A tryptophan on a β-strand, with phenylalanine, tyrosine and isoleucine side chains nearby, marks the site considered here on a DNA-directed RNA polymerase subunit.

Target sequence: MFFLYNLERRVTLHPSYFGKNMHELVTGKLLKDVEGTCTGSYYIISIMDTFDISEGRILPGSGLAEFTVGYRAVVWRPFKGETVDAVVVSVNQHGFFAEAGPLRIFVSTHLIPQDTKWDPNATPPQFTNNEDTTIEVGTHVRVKILGTRAEVGELWAIGSIKEDYLGTLQV

Starting minibinder, 83 residues: DLLGRKYDTRQDFIDAIRQIVAELAKKGMFKGKADELAEFLIEKIGETRVKIYPDGSVEAPPISQNFMAILQIEFLVKMRKQQ

Backbone model:
Amino acid sequence: MFFLYNLERRVTLHPSYFGKNMHELVTGKLLKDVEGTCTGSYYIISIMDTFDISEGRILPGSGLAEFTVGYRAVVWRPFKGETVDAVVVSVNQHGFFAEAGPLRIFVSTHLIPQDTKWDPNATPPQFTNNEDTTIEVGTHVRVKILGTRAEVGELWAIGSIKEDYLGTLQV
Amino acid sequence: DLLGRKYDTRQDFIDAIRQIVAELAKKGMFKGKADELAEFLIEKIGETRVKIYPDGSVEAPPISQNFMAILQIEFLVKMRKQQ
């Protein structure tokens, strides 16, 4: 889901950049530092505006100027019960891993339809029902998010393909 | 849901994508990167999601908000790798 958050970040610039364009430089550095990043449980998509740029202070040791910047951003975060389209990146006897952009998703064998069996001897290794369903590296799948877990600088999910309208996608 | 129709020509499909991106830019999103985002979406959706008919028409599937968000994040990640 998309949300609009008020956020704050410390931004550093080299003192040689001090001048009449300081606000523009700080804003530009902020954009480079945060857009497309995961900040715990959500992704930052776009910065809408910036406000309350502090006065700079010189950091001991590095000599960089530090600014505290308030900003408002559009963010996206996965929610339990939502569906996402992902690409399978690895398969083993316990299930498969898929990626939806930077979001990593694990689908356990218990969350794969029962008719779709692990085949370690296929090339490449796969889950298959020997009909219209094959799950291997590169397969596009629709996955329901059952839960999310935030780690340092990462967000990953547990998903299911065991319901109607989930599973492998046809072009 | 976005798209989800048959377009008379490939250019009509491209124009629909550019209109979606223009609405994002109107809201202040992707400032300075809207054209690049449009090119990315045309490529990603056009390569994997459309059916091209012999008469030159293009059928595009409906695109959910979550799928669009994933493509926007992929674009941003790609842009960061180019820095």
């Amino acid at each position: 889901m998309f949300f609009l958050y008020n956020l704050e970040r410390r931004v550093t610039l080299h003192p040689s950049y001090f001048g009449k364009n300081m606000h523009e430089l700080v804003t530009g550095k902020l954009l480079k530092d945060v857009e497309g990043t995961c900040t715990g449980s959500y992704y930052i998509i776009s910065i809408m505006d910036t406000f309350d740029i502090s006065e700079g202070r010189i950091l001991p040791g590095s000599g960089l100027a530090e600014f505290t910047v308030g900003y408002r951003a559009v963010v996206w975060r996965p929610f339990k019960g939502e569906t996402v389209d992902a690409v399978v990146v690895s398969v083993n006897q316990h299930g498969f891993f898929a990626e939806a952009g930077p979001l990593r998703i694990f689908v356990s064998t218990h969350l794969i339809p029962q008719d779709t069996k692990w085949d370690p001897n296929a090339t490449p290794p796969q889950f298959t029902n020997n009909e219209d369903t094959t799950i291997e590296v590169g397969t596009h799948v629709r996955v329901k998010i059952l839960g999310t877990r935030a780690e340092v600088g990462e967000l990953w999910a547990i998903g299911s393909i065991k319901e109607d309208y989930l599973g492998t996608l046809q072009v | 849901d976005l798209l989800g129709r048959k377009y008379d020509t490939r250019q009509d499909f491209i124009d629909a994508i550019r209109q979606i991106v223009a609405e994002l830019a109107k809201k202040g999103m992707f400032k300075g990167k809207a054209d690049e985002l449009a090119e990315f979406l045309i490529e990603k959706i056009g390569e994997t999601r459309v059916k091209i008919y012999p008469d030159g028409s293009v059928e595009a599937p409906p695109i959910s908000q979550n799928f669009m968000a994933i493509l926007q994040i992929e674009f941003l990640v790609k842009m960061r790798k180019q820095q």

Every substitution is made in the binder, and each variant is built from and compared with the baseline, the best design so far. All structures and outcomes are model predictions, untested by experiment.

## Variant 1

Helix 1 takes tyrosine in place of Arg10 and glutamate in place of Gln11. Neither original residue has a steady target contact. Is predicted binding improved or worsened?

Result: Worsened. The variant cannot be placed confidently on the target, and the contacts do not explain why.

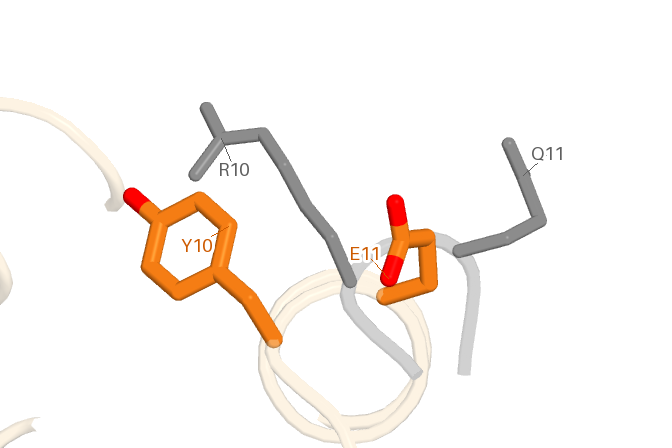
Tyrosine in place of Arg10 and glutamate in place of Gln11, with old side chains gray and new ones orange; target residues, blue in other close-ups, are too distant to appear. In every panel, a dashed line is a polar contact in that particular model; the text follows the consensus of the predictions, so the two can differ.

## Variant 2

Asn66 in helix 3 hydrogen-bonds to the target's Trp76 and Thr83 backbone. Does glutamate in place of Asn66 strengthen or weaken the modelled complex?

Result: It weakens it, leaving no reliable binding geometry. Glutamate is longer, charged and unable to donate a side-chain hydrogen bond, so it probably cannot reproduce the amide's interactions.

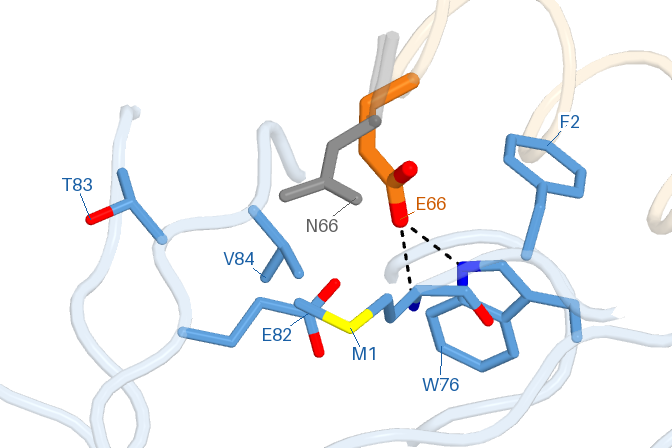
Glutamate in place of Asn66, near target Trp76, Glu82 and Thr83.

## Variant 3

Ile73 in helix 3 rests against target Tyr43, Ile45, Trp76 and Pro102. Which way does predicted binding move with leucine in place of Ile73?

Result: Downward. No trustworthy arrangement of the complex emerges, so contacts cannot explain the cost of so conservative a substitution.

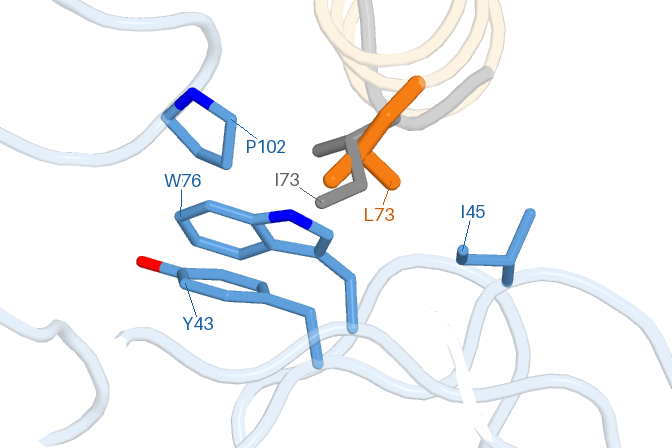
Leucine in place of Ile73, among target Tyr43, Ile45, Trp76 and Pro102.

## Variant 4

This variant has glycine in place of Arg5, a loop residue without steady target contact, and glutamine in place of Phe67, which lies in helix 3 against target Asp85. Does it lose or gain predicted affinity?

Result: It gains a great deal and becomes the baseline. Gln67 stays against target Asp85 and hydrogen-bonds to its backbone, while Gly5 makes no lasting contact. An amide plausibly suits this acidic spot better than a phenyl ring, but the effects of the two substitutions cannot be separated.

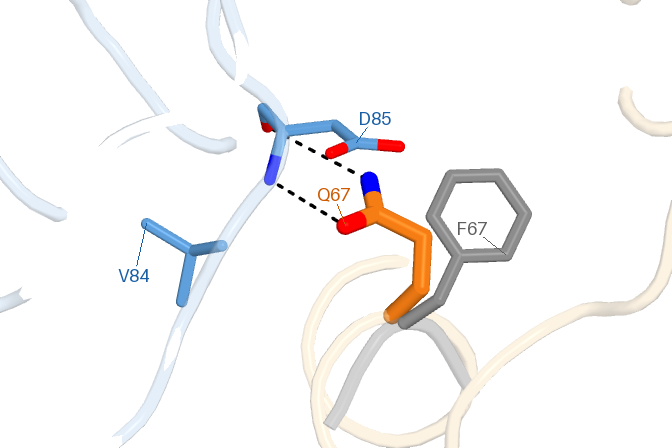
Glutamine in place of Phe67, beside target Val84 and Asp85.

## Variant 5

Gln72 in helix 3 only grazes target Phe2 and Ile45. In what direction, if any, does methionine in place of Gln72 move computed binding?

Result: Upward, and Met72 joins the baseline. It packs against both residues, probably because a flexible nonpolar chain suits their hydrophobic surface. Elsewhere, binder Lys31 gains a hydrogen bond to the target's Met48 backbone, while binder Arg80 loses one to the target's Glu35 backbone.

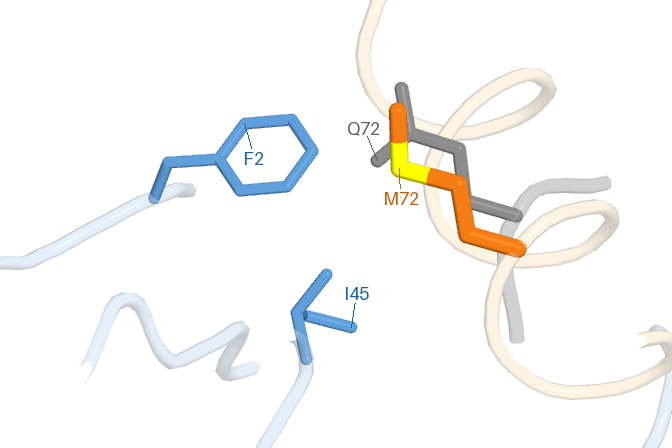
Methionine in place of Gln72, beside target Phe2 and Ile45.

## Variant 6

Helix 3 takes glutamate in place of Gln67, the partner of target Asp85, and arginine in place of Ile70, which contacts target Val84 and Ala100. Which is expected to bind more tightly, variant or baseline?

Result: The baseline. Arg70 keeps those contacts and adds others, including a salt bridge to target Glu82, but Glu67 disengages from target Asp85, possibly through charge repulsion. Binder Lys31 and Asn66 also lose hydrogen bonds to the target backbone. Either substitution could be responsible.

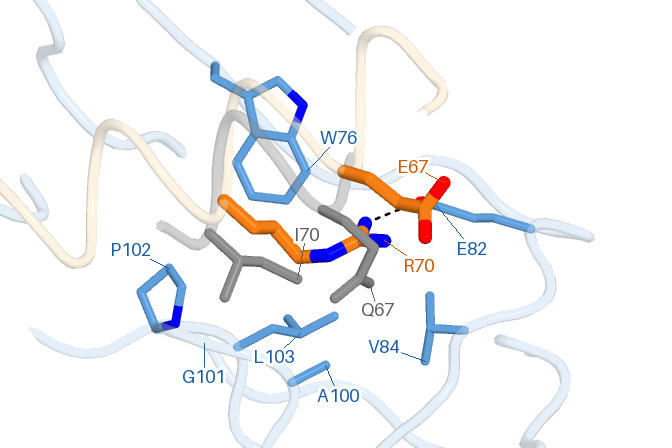
Arginine in place of Ile70 and glutamate in place of Gln67, with target Trp76, Glu82, Val84 and Ala100.

## Variant 7

Glu47 in helix 2 makes no lasting target contact. Is lysine in place of Glu47 a predicted improvement or regression?

Result: Neither; it performs on par and is not kept. Lys47 also finds no partner on the target, which probably explains why reversing the charge matters little.

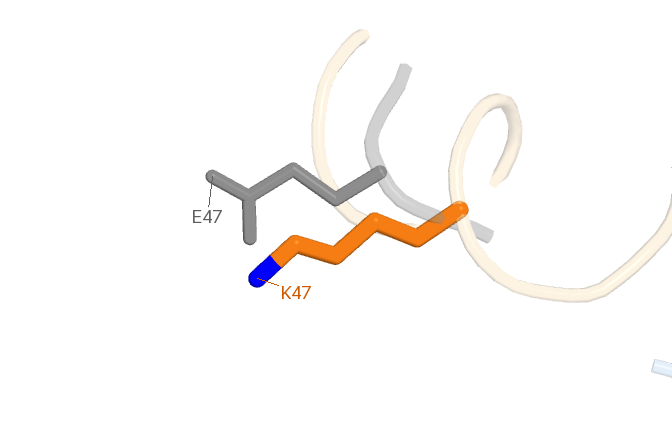
Lysine in place of Glu47, with no target residue near enough to show.

## Variant 8

Two loop positions change, with arginine in place of Met29 and histidine in place of Arg49. Met29 lies against target Ser46, Met48 and Val74, while Arg49 has no steady contact in this baseline. Does the pair strengthen or weaken the modelled complex?

Result: It weakens it greatly. Arg29 only skims that patch, His49 stays unengaged, and binder Phe30 and Lys31 lose their hydrogen bonds to the target. A charge on this largely nonpolar surface may loosen the loop, though His49 could contribute.

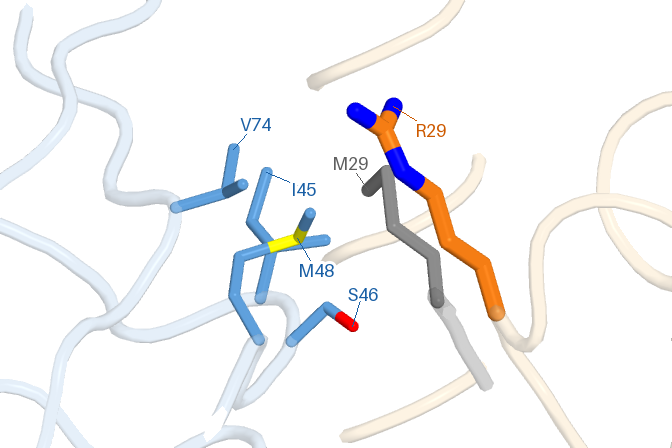
Arginine in place of Met29, near target Ser46, Met48 and Val74.

## Variant 9

Ile73 still contacts target Tyr43, Ile45, Trp76 and Pro102, in a baseline that now carries Gly5, Gln67 and Met72. Which way does predicted binding move with leucine in place of Ile73?

Result: Upward, and Leu73 is carried forward. It touches the same residues, and binder Glu74 loses a hydrogen bond to the target's Gly101 backbone, so the contacts do not explain the gain. Since this substitution hurt the starting design, the intervening changes may have altered which side-chain shape fits.

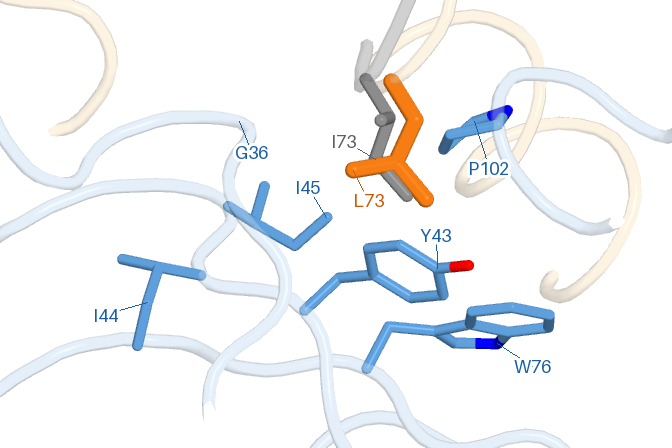
Leucine in place of Ile73, with target Gly36, Tyr43, Ile45, Trp76 and Pro102.

## Variant 10

This variant has histidine in place of Arg49, which brushes target Asp85, and tryptophan in place of Arg80, a helix 3 residue that contacts target Thr37 and hydrogen-bonds to the target's Lys32 backbone. Does it lose or gain predicted affinity?

Result: It loses a great deal. Trp80 scarcely reaches target Lys32, and His49 has no steady partner. The rigid ring may be unable to replace arginine's reach and hydrogen bond, but His49, also present in variant 8, cannot be cleared.

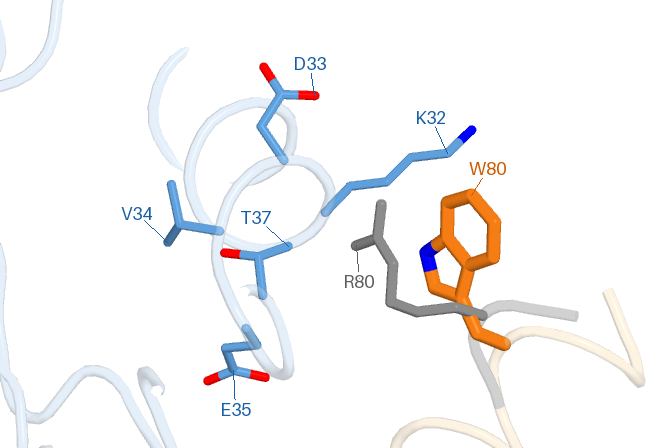
Tryptophan in place of Arg80, near target Lys32, Glu35 and Thr37.

## Variant 11

Lys27 in helix 1 lightly touches target Met48. In what direction, if any, does arginine in place of Lys27 move computed binding?

Result: It stays put, as does the baseline. Arg27 keeps the same charge and the same marginal contact, so the target probably sees little difference.

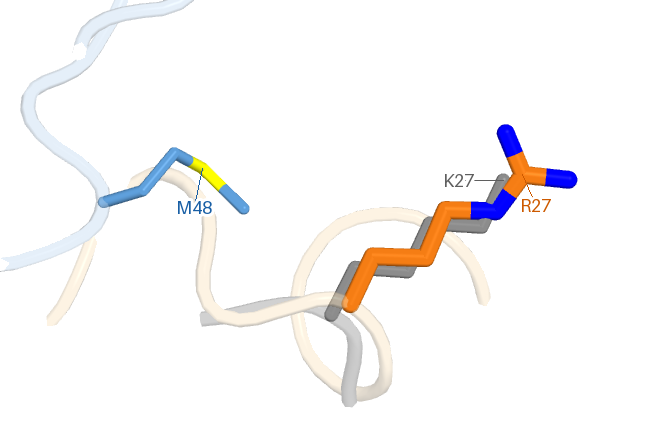
Arginine in place of Lys27, near target Met48.

## Variant 12

The binder takes isoleucine in place of Met29, which contacts target Ser46, Met48 and Val74, and histidine in place of Asn66, which hydrogen-bonds to target Trp76 and Thr83. Which is expected to bind more tightly, variant or baseline?

Result: The baseline, by a wide margin. Ile29 loses contact with target Met48, and His66 lies against target Trp76, Pro78, Glu82 and Val84 without asparagine's hydrogen bonds. Both the shorter reach and the missing bonds may count.

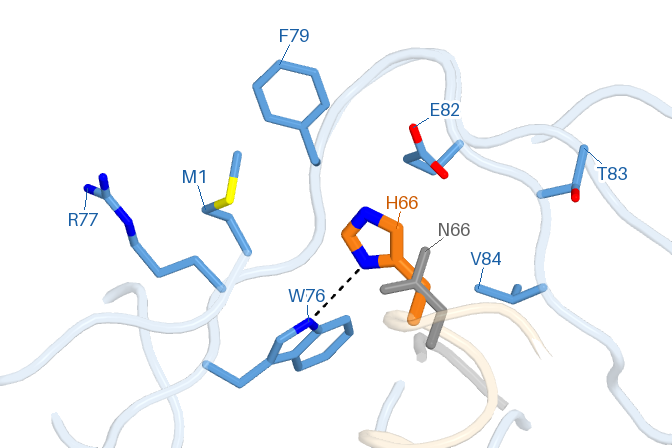
Histidine in place of Asn66, with target Trp76, Glu82, Thr83 and Val84.

## Variant 13

Helix 3 takes methionine in place of Gln65, which grazes target Phe2, and tyrosine in place of Arg80, which engages target Lys32 and Thr37. Is this a predicted improvement or regression?

Result: Neither, and the baseline stands. Met65 settles against target Phe2, while Tyr80 contacts target Lys32 and Glu35 and hydrogen-bonds to the latter. The new interactions may roughly repay those lost.

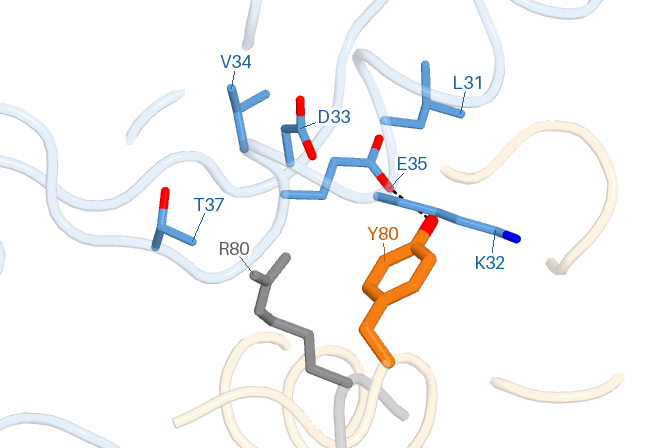
Tyrosine in place of Arg80, near target Lys32, Glu35 and Thr37.

## Variant 14

The loop residue Phe30 rests on target Ile45 and makes a backbone hydrogen bond to target Ser46. Does asparagine in place of Phe30 strengthen or weaken the modelled complex?

Result: It weakens it sharply. Asn30 merely brushes target Glu35 and Ser46, and its binder neighbours Met29 and Lys31 lose contacts too. The ring likely anchors the loop in a way a small polar side chain cannot.

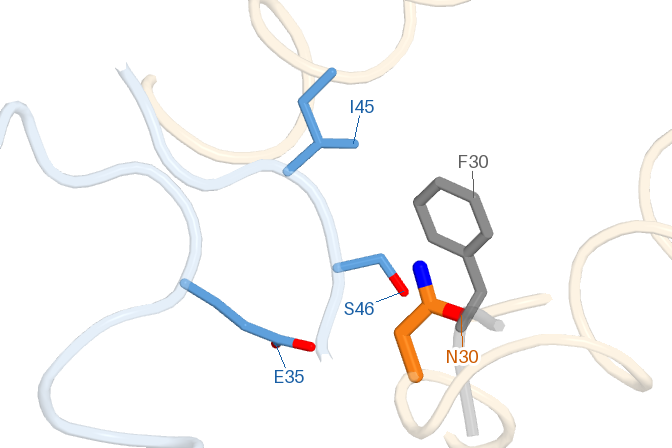
Asparagine in place of Phe30, with target Glu35, Ile45 and Ser46.

## Variant 15

Ala69 in helix 3 sits against target Phe2 and Trp76. Which way does predicted binding move with arginine in place of Ala69?

Result: Steeply downward, with no dependable placement of the binder. A long, charged side chain probably cannot fit where a methyl group meets these aromatic rings.

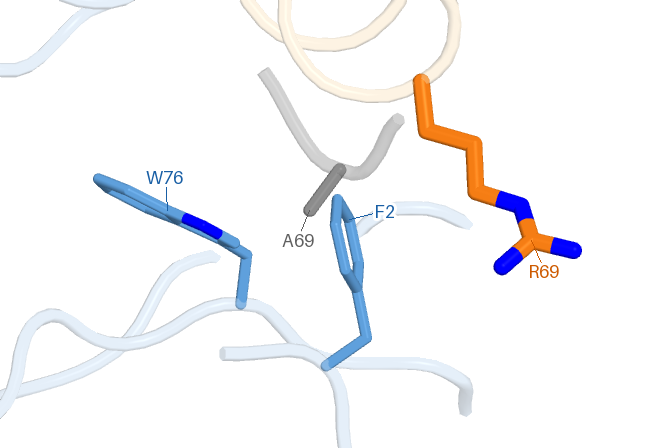
Arginine in place of Ala69, beside target Phe2 and Trp76.

## Variant 16

Leu73 nestles among target Tyr43, Ile45, Trp76 and Pro102. With histidine in place of Leu73, does the binder lose or gain predicted affinity?

Result: It loses affinity. His73 touches target Tyr43, Gly101 and Pro102 but gives up Ile45 and Trp76, suggesting that a flat, polar ring fills this hydrophobic patch less well.

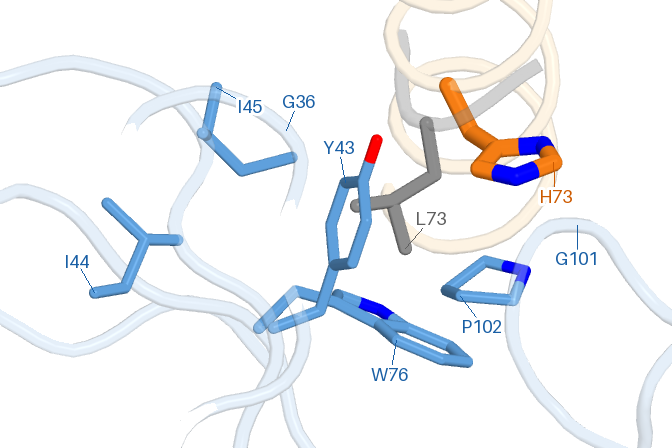
Histidine in place of Leu73, among target Tyr43, Ile45, Trp76, Gly101 and Pro102.

## Variant 17

Gln65 makes only glancing contact with target Phe2. In what direction, if any, does methionine in place of Gln65 alone move computed binding?

Result: It stays flat, and the substitution is not kept. Met65 packs against target Phe2 without evident benefit, while binder Arg49 comes near the like-charged target Arg142. This suggests that Tyr80 in variant 13 is also roughly neutral.

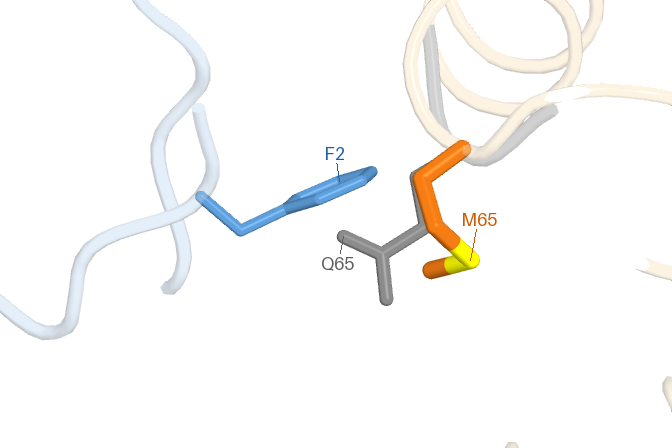
Methionine in place of Gln65, beside target Phe2.

## Variant 18

This variant has valine in place of Asn66, the hydrogen-bonding partner of target Trp76 and Thr83, and methionine in place of Ala69, which meets target Phe2 and Trp76. Which is expected to bind more tightly, variant or baseline?

Result: The baseline, by far. Val66 contacts target Phe2, and Met69 contacts target Phe2 and Ile45, but neither holds Trp76. Binder Met29, Phe30 and Lys31 also lose contacts. Lost hydrogen bonds and added bulk may together shift the binder.

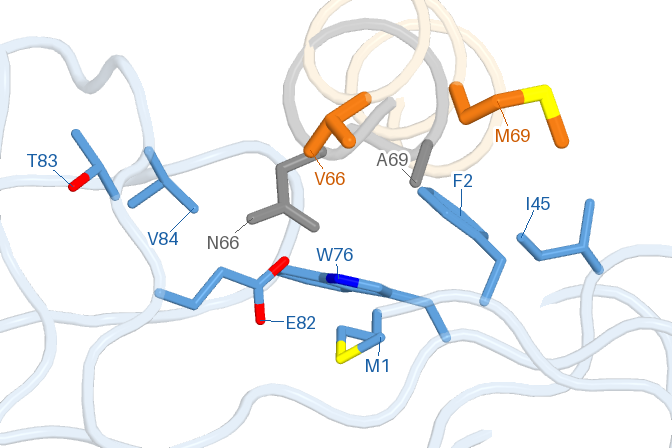
Valine in place of Asn66 and methionine in place of Ala69, with target Phe2, Ile45, Trp76 and Thr83.

## What this target wants

The best design is variant 9, predicted to bind far better than the start. It carries glycine in place of Arg5, glutamine in place of Phe67, methionine in place of Gln72 and leucine in place of Ile73.

Final sequence: DLLGGKYDTRQDFIDAIRQIVAELAKKGMFKGKADELAEFLIEKIGETRVKIYPDGSVEAPPISQNQMAILMLEFLVKMRKQQ

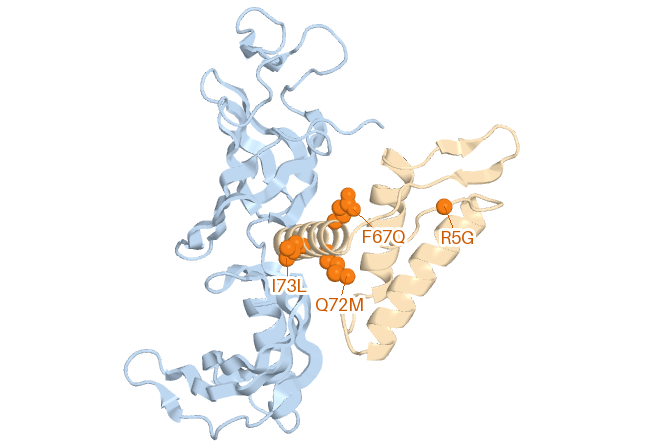
The whole final complex, with the target pale blue, the binder pale orange and side chains that differ from the start as orange spheres.

The predictions favor a helix that lays nonpolar side chains across the target's Phe2, Tyr43, Ile45, Trp76 and Pro102. In the binder, that means a small residue at 69, methionine at 72 and an aliphatic residue at 73, where the choice between leucine and isoleucine depends on the rest of the design. Beside this patch they favor neutral amides: Asn66 hydrogen-bonding to target Trp76 and Thr83, and probably Gln67 against target Asp85, although its gain is seen only together with Gly5.

A binder loop provides a second anchor, with hydrophobic Met29 and Phe30 spread over target Ile45, Ser46, Met48 and Val74, supported by hydrogen bonds to the target backbone. Binder position 80 appears to accept arginine or tyrosine, each making a hydrogen bond, while the substitutions tried at 27, 47 and 65 change little.

The predictions argue against bulk or charge at binder position 69, polar side chains at 30 and 73, and glutamate at 66. Other replacements of Asn66, replacements of Met29, and tryptophan at 80 also look risky, although that evidence comes only from paired substitutions.